Side-chain edits in a minibinder against an ABM domain-containing protein

The target was an ABM domain-containing protein from Bacillaceae.

Target sequence: MLIIHAKSFVKPEFKEEYLEKVNVMIAGSRKEEGNVSYSLFQDTENENAFMMVEVWRDAEAVALHEKSDHFVQFVTNAKEFFSAPLELKVFAGEEAKLS

Starting minibinder sequence: NEEEEKLPKEKLEEAFVIVYIALIRAFLGSPPAKKLLKIHDKLYEELKKYIKENPEAKEGKYTLKEVRELMKKFLRKLGYEDIAKEIEKLEKKQ

In silico complex, binder last:
Amino acid sequence: MLIIHAKSFVKPEFKEEYLEKVNVMIAGSRKEEGNVSYSLFQDTENENAFMMVEVWRDAEAVALHEKSDHFVQFVTNAKEFFSAPLELKVFAGEEAKLS
Amino acid sequence: NEEEEKLPKEKLEEAFVIVYIALIRAFLGSPPAKKLLKIHDKLYEELKKYIKENPEAKEGKYTLKEVRELMKKFLRKLGYEDIAKEIEKLEKKQ
Repeated sequence: MLIIHAKSFVKPEFKEEYLEKVNVMIAGSRKEEGNVSYSLFQDTENENAFMMVEVWRDAEAVALHEKSDHFVQFVTNAKEFFSAPLELKVFAGEEAKLS
Repeated sequence: NEEEEKLPKEKLEEAFVIVYIALIRAFLGSPPAKKLLKIHDKLYEELKKYIKENPEAKEGKYTLKEVRELMKKFLRKLGYEDIAKEIEKLEKKQ
């Protein structure tokens, strides 16, 4: 299982457009068979910082996501939203079974 | 050493995907990201050829740096020295 934390810092004047475009990417990503979850969270201490938390079944699922129209379109059109470089962490492992 | 297991360690293919998505996301909104998207299939084809020629490489322990060096080697082989140089610039900011 692959877990991706992608933290974005958005210019206030582009926040509405960013949220609109990222919602299209969320909807598309959740339809992918290999997607376990795909959710955007807002930083309570910085209203212009957002974290995408993604869980993918395996590396093949992520490779297919990277070729999807919704991912390609977002990457192609994303240059104007951000006030700082994206912060990325990737984790590989399995969910611990608590019960 | 906590830095030794920051990324996938079991399979070269998995580690390669991890490095690829990390680079796409690091270059988000700049020309290298678009170029990486366009050459996606060519890069993965080179990886398949590499594994075919080196079957023992498929399974192993890999650092981010080792896999990124392999990807830069493929980029240069494919004629994309400009992307390899952008990756090197990114590495120097760390």

Every structure and outcome here was computed rather than measured, so each statement about binding is a prediction.

1. The first design carried I18A, shortening a side chain in the binder's second helix that had rested against target Val90. It was expected to be a much weaker binder than the start, which remained the running best. No reliable bound arrangement emerged, perhaps because this interface could not spare the hydrophobic surface of isoleucine.

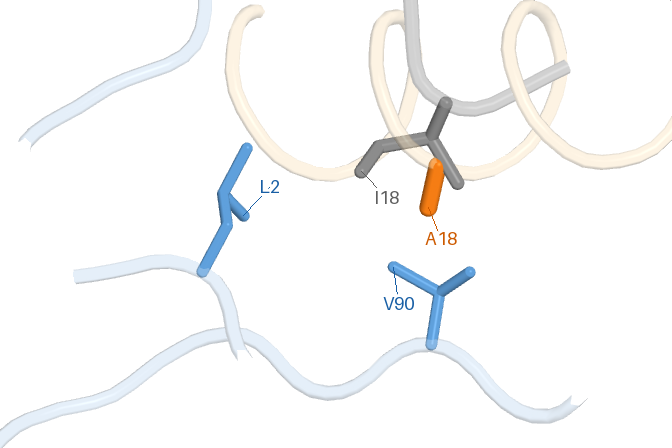
I18A is shown near target Leu2 and Val90, with the old side chain gray, the new one orange and target residues blue. In every panel, a dashed line is a polar contact in that particular model; some don't hold up in repeat predictions, and the text doesn't count them.

2. E10M/V17P changed binder Glu10, a loop residue without a steady target contact, and Val17, which lay in the second helix against target Ala59 and Val62. The modelled interface improved greatly, and both edits entered the running best. Met10 only grazed target Leu2, while Pro17 kept valine's partners and added Ala63. Binder Ile21 also reached target Phe71, and binder Lys34 hydrogen-bonded to the backbone of target Thr76. Proline's compact ring may have suited the small nonpolar side chains opposite it, but neither edit was tested alone.

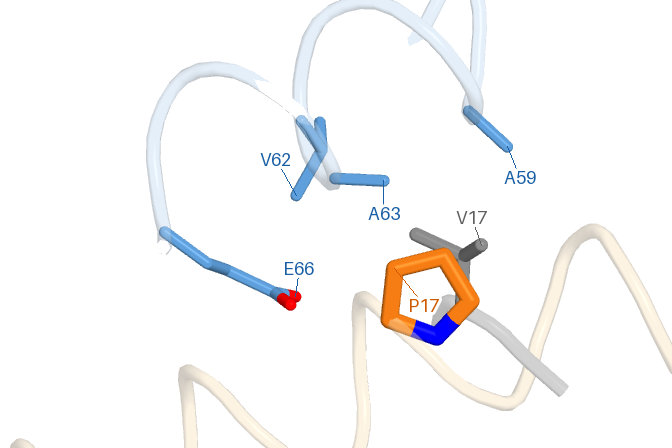
V17P is shown with target Ala59, Val62, Ala63 and Glu66.

3. P17N put an amide in place of the binder proline that touched target Ala59, Val62 and Ala63. The edit was computed to be strongly unfavorable and was dropped. The binder could not be placed with confidence, possibly because asparagine would have to shed water against side chains that offered no hydrogen bonds.

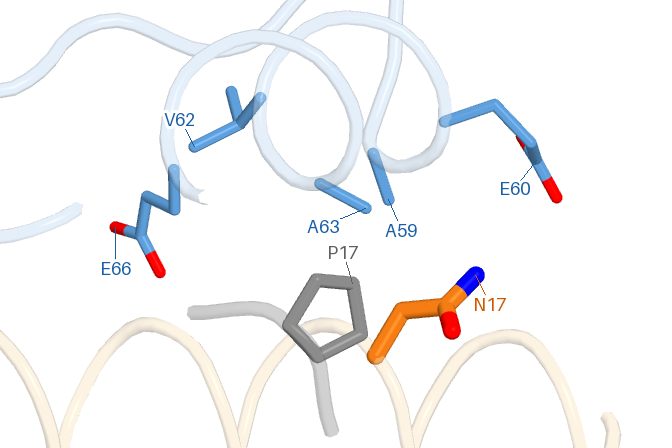
P17N is shown with target Ala59, Glu60, Val62, Ala63 and Glu66.

4. P17V/H40K restored valine opposite the same patch and replaced His40 in the binder's third helix, which had hydrogen-bonded to target Glu66 and touched Lys67. The modelled interface deteriorated sharply, so the running best stood. No dependable complex was found. The new lysine may have been repelled by target Lys67, although the effects of the two edits could not be separated.

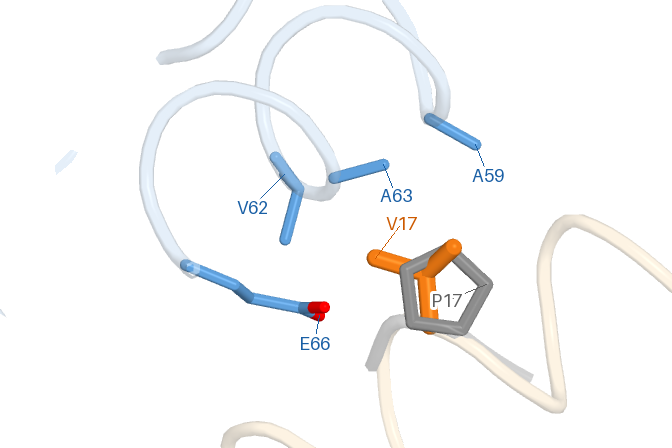
P17V, with the variant laid onto the earlier design's pose, is shown beside target Ala59, Val62, Ala63 and Glu66.

5. I24Y altered a residue in the binder's second helix that sat against target Phe71 and Val75. This design was expected to be a far weaker binder and was set aside. Its placement was uncertain; a long, rigid phenol probably did not fit where isoleucine had met the target helix.

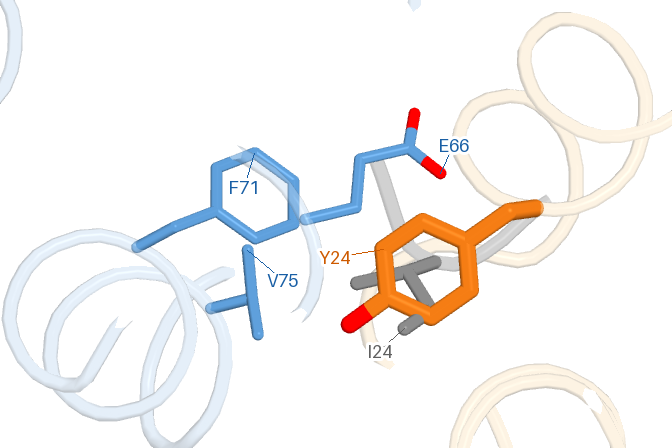
I24Y is shown with target Glu66, Phe71 and Val75.

6. G29N added a side chain to a binder loop glycine that had only brushed target Ala78, Lys79 and Glu80. It was computed to be highly unfavorable, and glycine stayed. Asn29 touched target Thr76 and hydrogen-bonded to its backbone, but binder Glu14, Ile18 and Leu28 lost contact with target Ala59, Leu2 and Phe74, respectively. Accommodating asparagine may have shifted the binder, trading widespread packing for a local gain.

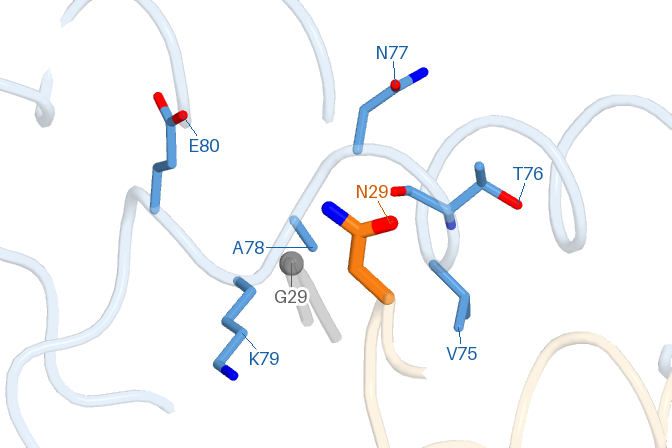
G29N is shown beside the target stretch from Val75 to Glu80.

7. G29V tried a branched, nonpolar residue at the same glycine, beside target Ala78, Lys79 and Glu80. The modelled interface deteriorated severely, and the edit was discarded. With no trustworthy arrangement to inspect, the likely reasons were a lack of room or a loop conformation that glycine adopts more easily than other residues.

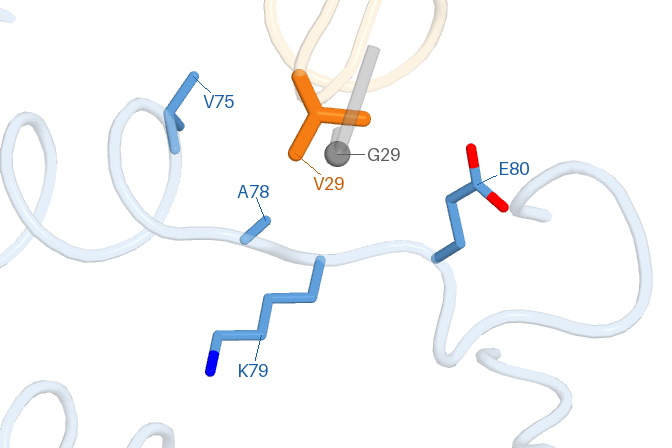
G29V is shown with target Val75, Ala78, Lys79 and Glu80.

8. P17F placed an aromatic ring where binder Pro17 had met target Ala59, Val62 and Ala63. A much weaker binder was expected, and proline was retained. The model gave no convincing complex. Hydrophobicity alone was apparently insufficient here, and phenylalanine was probably too large.

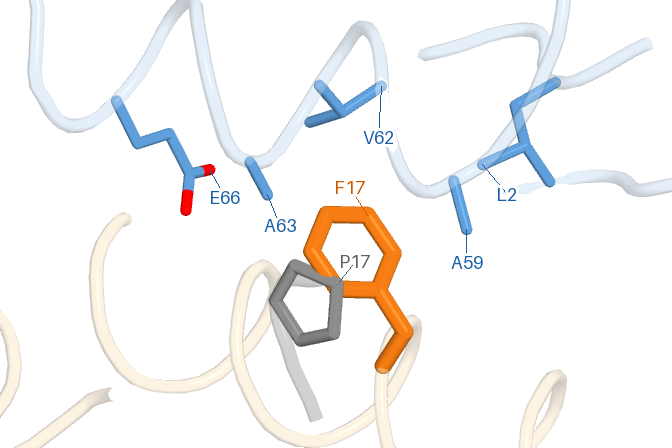
P17F is shown with target Leu2, Ala59, Val62, Ala63 and Glu66.

9. G29R/L37F changed both the binder glycine near target Ala78, Lys79 and Glu80 and the third-helix leucine that contacted target Phe71, Val72 and Val75. The pair was computed to be very unfavorable and was not kept. No binding position could be assigned with confidence. The earlier glycine replacements suggested that arginine could have been enough to cause this, leaving the effect of Phe37 unknown.

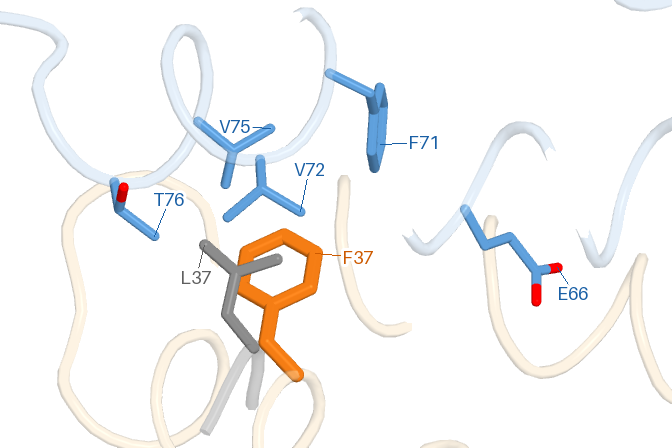
L37F is shown with target Glu66, Phe71, Val72, Val75 and Thr76.

10. R25V replaced an arginine in the binder's second helix that had formed a salt bridge with target Glu54 and leaned on Leu86. The modelled interface improved, making this the running best. Val25 kept the Leu86 contact without the salt bridge. Binder Leu28 gained target Lys79, and binder His40 gained packing and a backbone hydrogen bond at target Ala63, while binder Glu14, Ile18 and Ile21 lost target Ala59, Leu2 and Phe71, respectively. Confining and desolvating the long arginine may have cost more than its salt bridge returned.

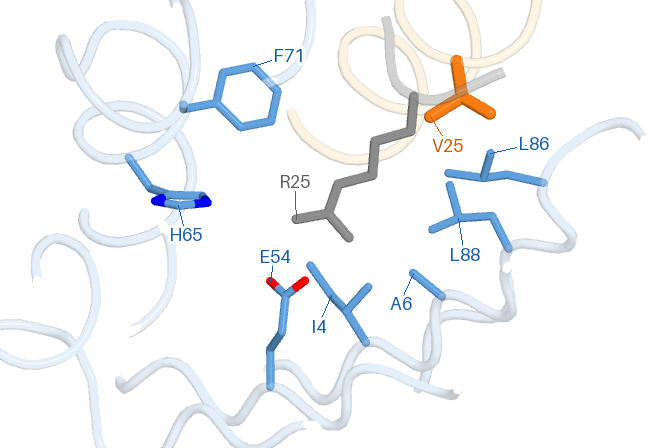
R25V is shown with target Ile4, Ala6, Glu54, His65, Phe71, Leu86 and Leu88.

11. Y44F removed the hydroxyl from a tyrosine in the binder's third helix that had touched target Ala63 and hydrogen-bonded to Glu66. Predicted binding was essentially unchanged, and the running best kept tyrosine. Phe44 still met Ala63, while binder Ile21 exchanged target Glu66 for Phe71. The hydrogen bond seemed either to contribute little or to be offset by the altered packing.

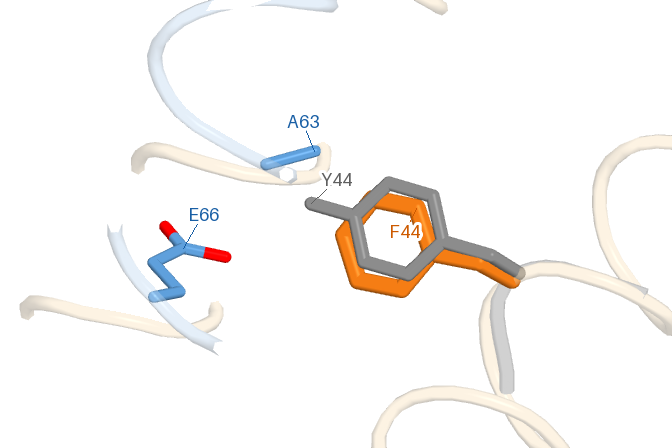
Y44F is shown with target Ala63 and Glu66.

12. I18V trimmed one carbon from the binder residue facing target Val90. The modelled interface held about level, so the edit was not carried forward. Val18 still reached Val90, although binder His40 lost its packing against target Ala63. Isoleucine's extra carbon appeared dispensable.

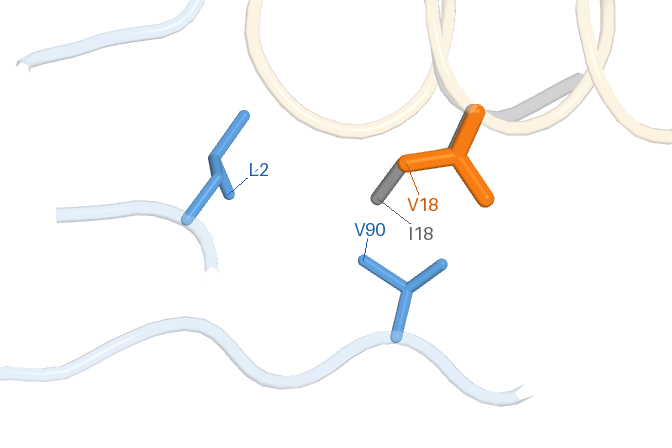
I18V is shown with target Leu2 and Val90.

13. I18A shortened the same neighbor of target Val90 further, now in a binder carrying E10M/V17P/R25V. This design was expected to be a stronger binder and became the running best. Ala18 still touched Val90, and the contacts did not explain the gain. Since the same edit had been computed to be strongly unfavorable in design 1, its effect evidently depended on the other edits, which may have seated the helix differently.

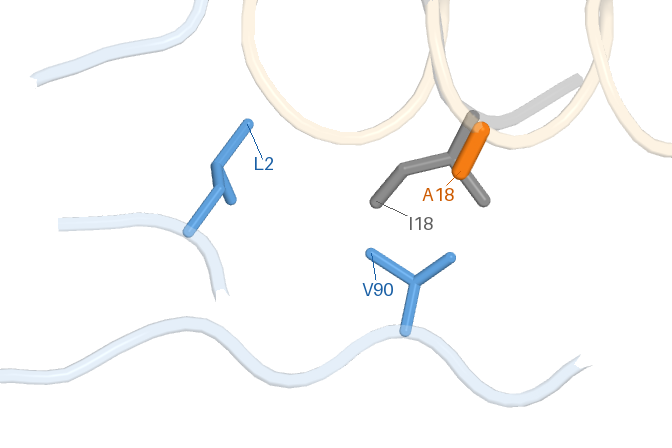
I18A is shown with target Leu2 and Val90.

14. L28Q put a polar amide in place of a binder loop leucine nestled among target Val75, Ala78, Lys79 and Phe82. The edit was computed to be unfavorable, and leucine stayed. Gln28 retained only Lys79, probably because its amide was a poor match for the nonpolar remainder of the patch.

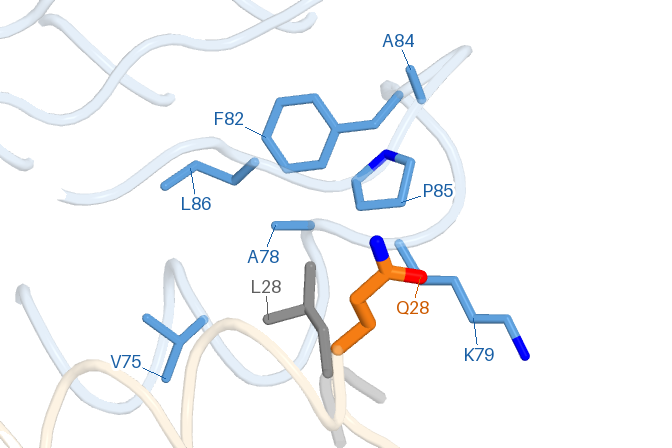
L28Q is shown with target residues including Val75, Ala78, Lys79 and Phe82.

15. P17Q replaced binder Pro17, whose partner in the running best was target Val62. The modelled interface deteriorated greatly, and the edit was rejected. Gln17 touched target Ala59, Val62 and Ala63 and hydrogen-bonded to the Ala59 backbone, but binder Ile21 and His40 both lost packing against target Glu66. The longer polar side chain may have made its own contacts at its neighbors' expense.

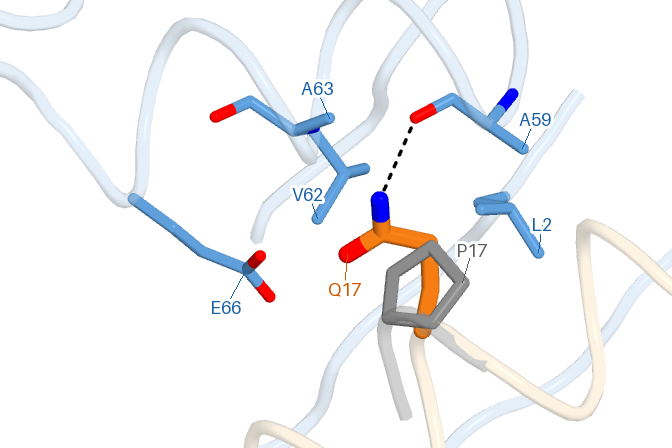
P17Q is shown with target Leu2, Ala59, Val62, Ala63 and Glu66.

16. P17V/L37S changed the binder proline against target Val62 and the leucine against target Phe71, Val72 and Val75. The design was expected to bind about as well as the running best, which was retained. Val17 contacted target Ala59, Val62 and Ala63, Ser37 kept only Val72, and binder Ile24 gained target Phe71. Either both edits were tolerated or gains offset losses, so proline was apparently not the only workable compact residue at position 17.

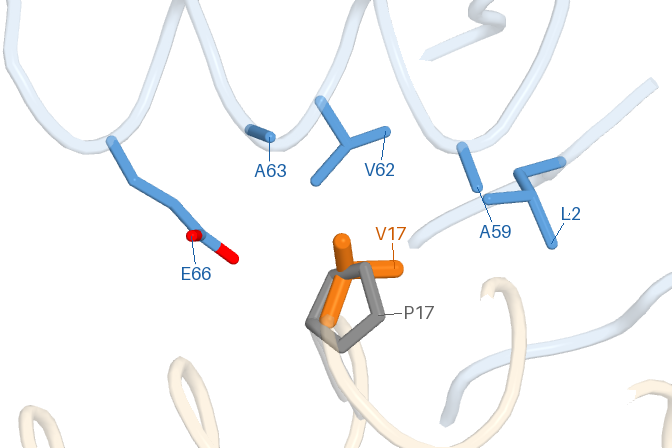
P17V is shown with target Leu2, Ala59, Val62, Ala63 and Glu66.

The best overall was design 13, which carried E10M/V17P/I18A/R25V. Its interface was modelled with confidence, and it was expected to be a much stronger binder than the start.

Final sequence: NEEEEKLPKMKLEEAFPAVYIALIVAFLGSPPAKKLLKIHDKLYEELKKYIKENPEAKEGKYTLKEVRELMKKFLRKLGYEDIAKEIEKLEKKQ

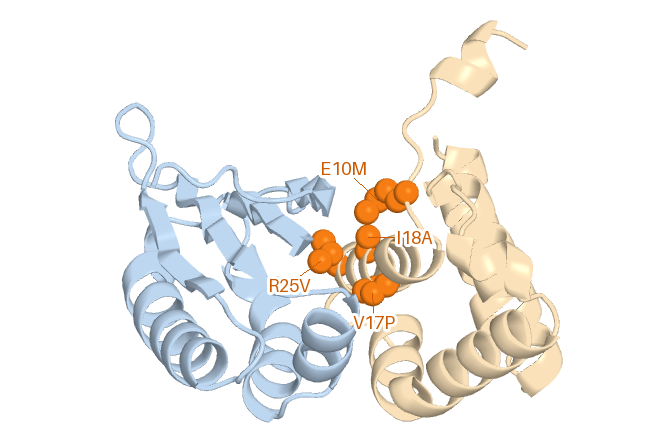
The final complex is shown with the target pale blue, the binder pale orange and the side chains that differ from the start as orange spheres.

For this target, the predictions favored compact nonpolar side chains along the binder's second helix: Pro17 against target Val62, Ile24 against Val75, and Val25 against Leu86. Ala18 against target Val90 was favored only once the other retained edits were present. In the following binder loop, the predictions preferred hydrophobic Leu28 on the target patch around Val75 and Phe82, with glycine at position 29.

The binder's third helix supplied Leu37 against target Phe71, Val72 and Val75, and His40, Asp41 and Tyr44 around target Glu66 and Lys67. The needs of these positions were less clearly established, although the Tyr44 hydroxyl appeared optional. The predictions argued against amides or a large aromatic ring at binder position 17, tyrosine at 24, glutamine at 28 and added side chains at 29, even where an edit brought a new hydrogen bond.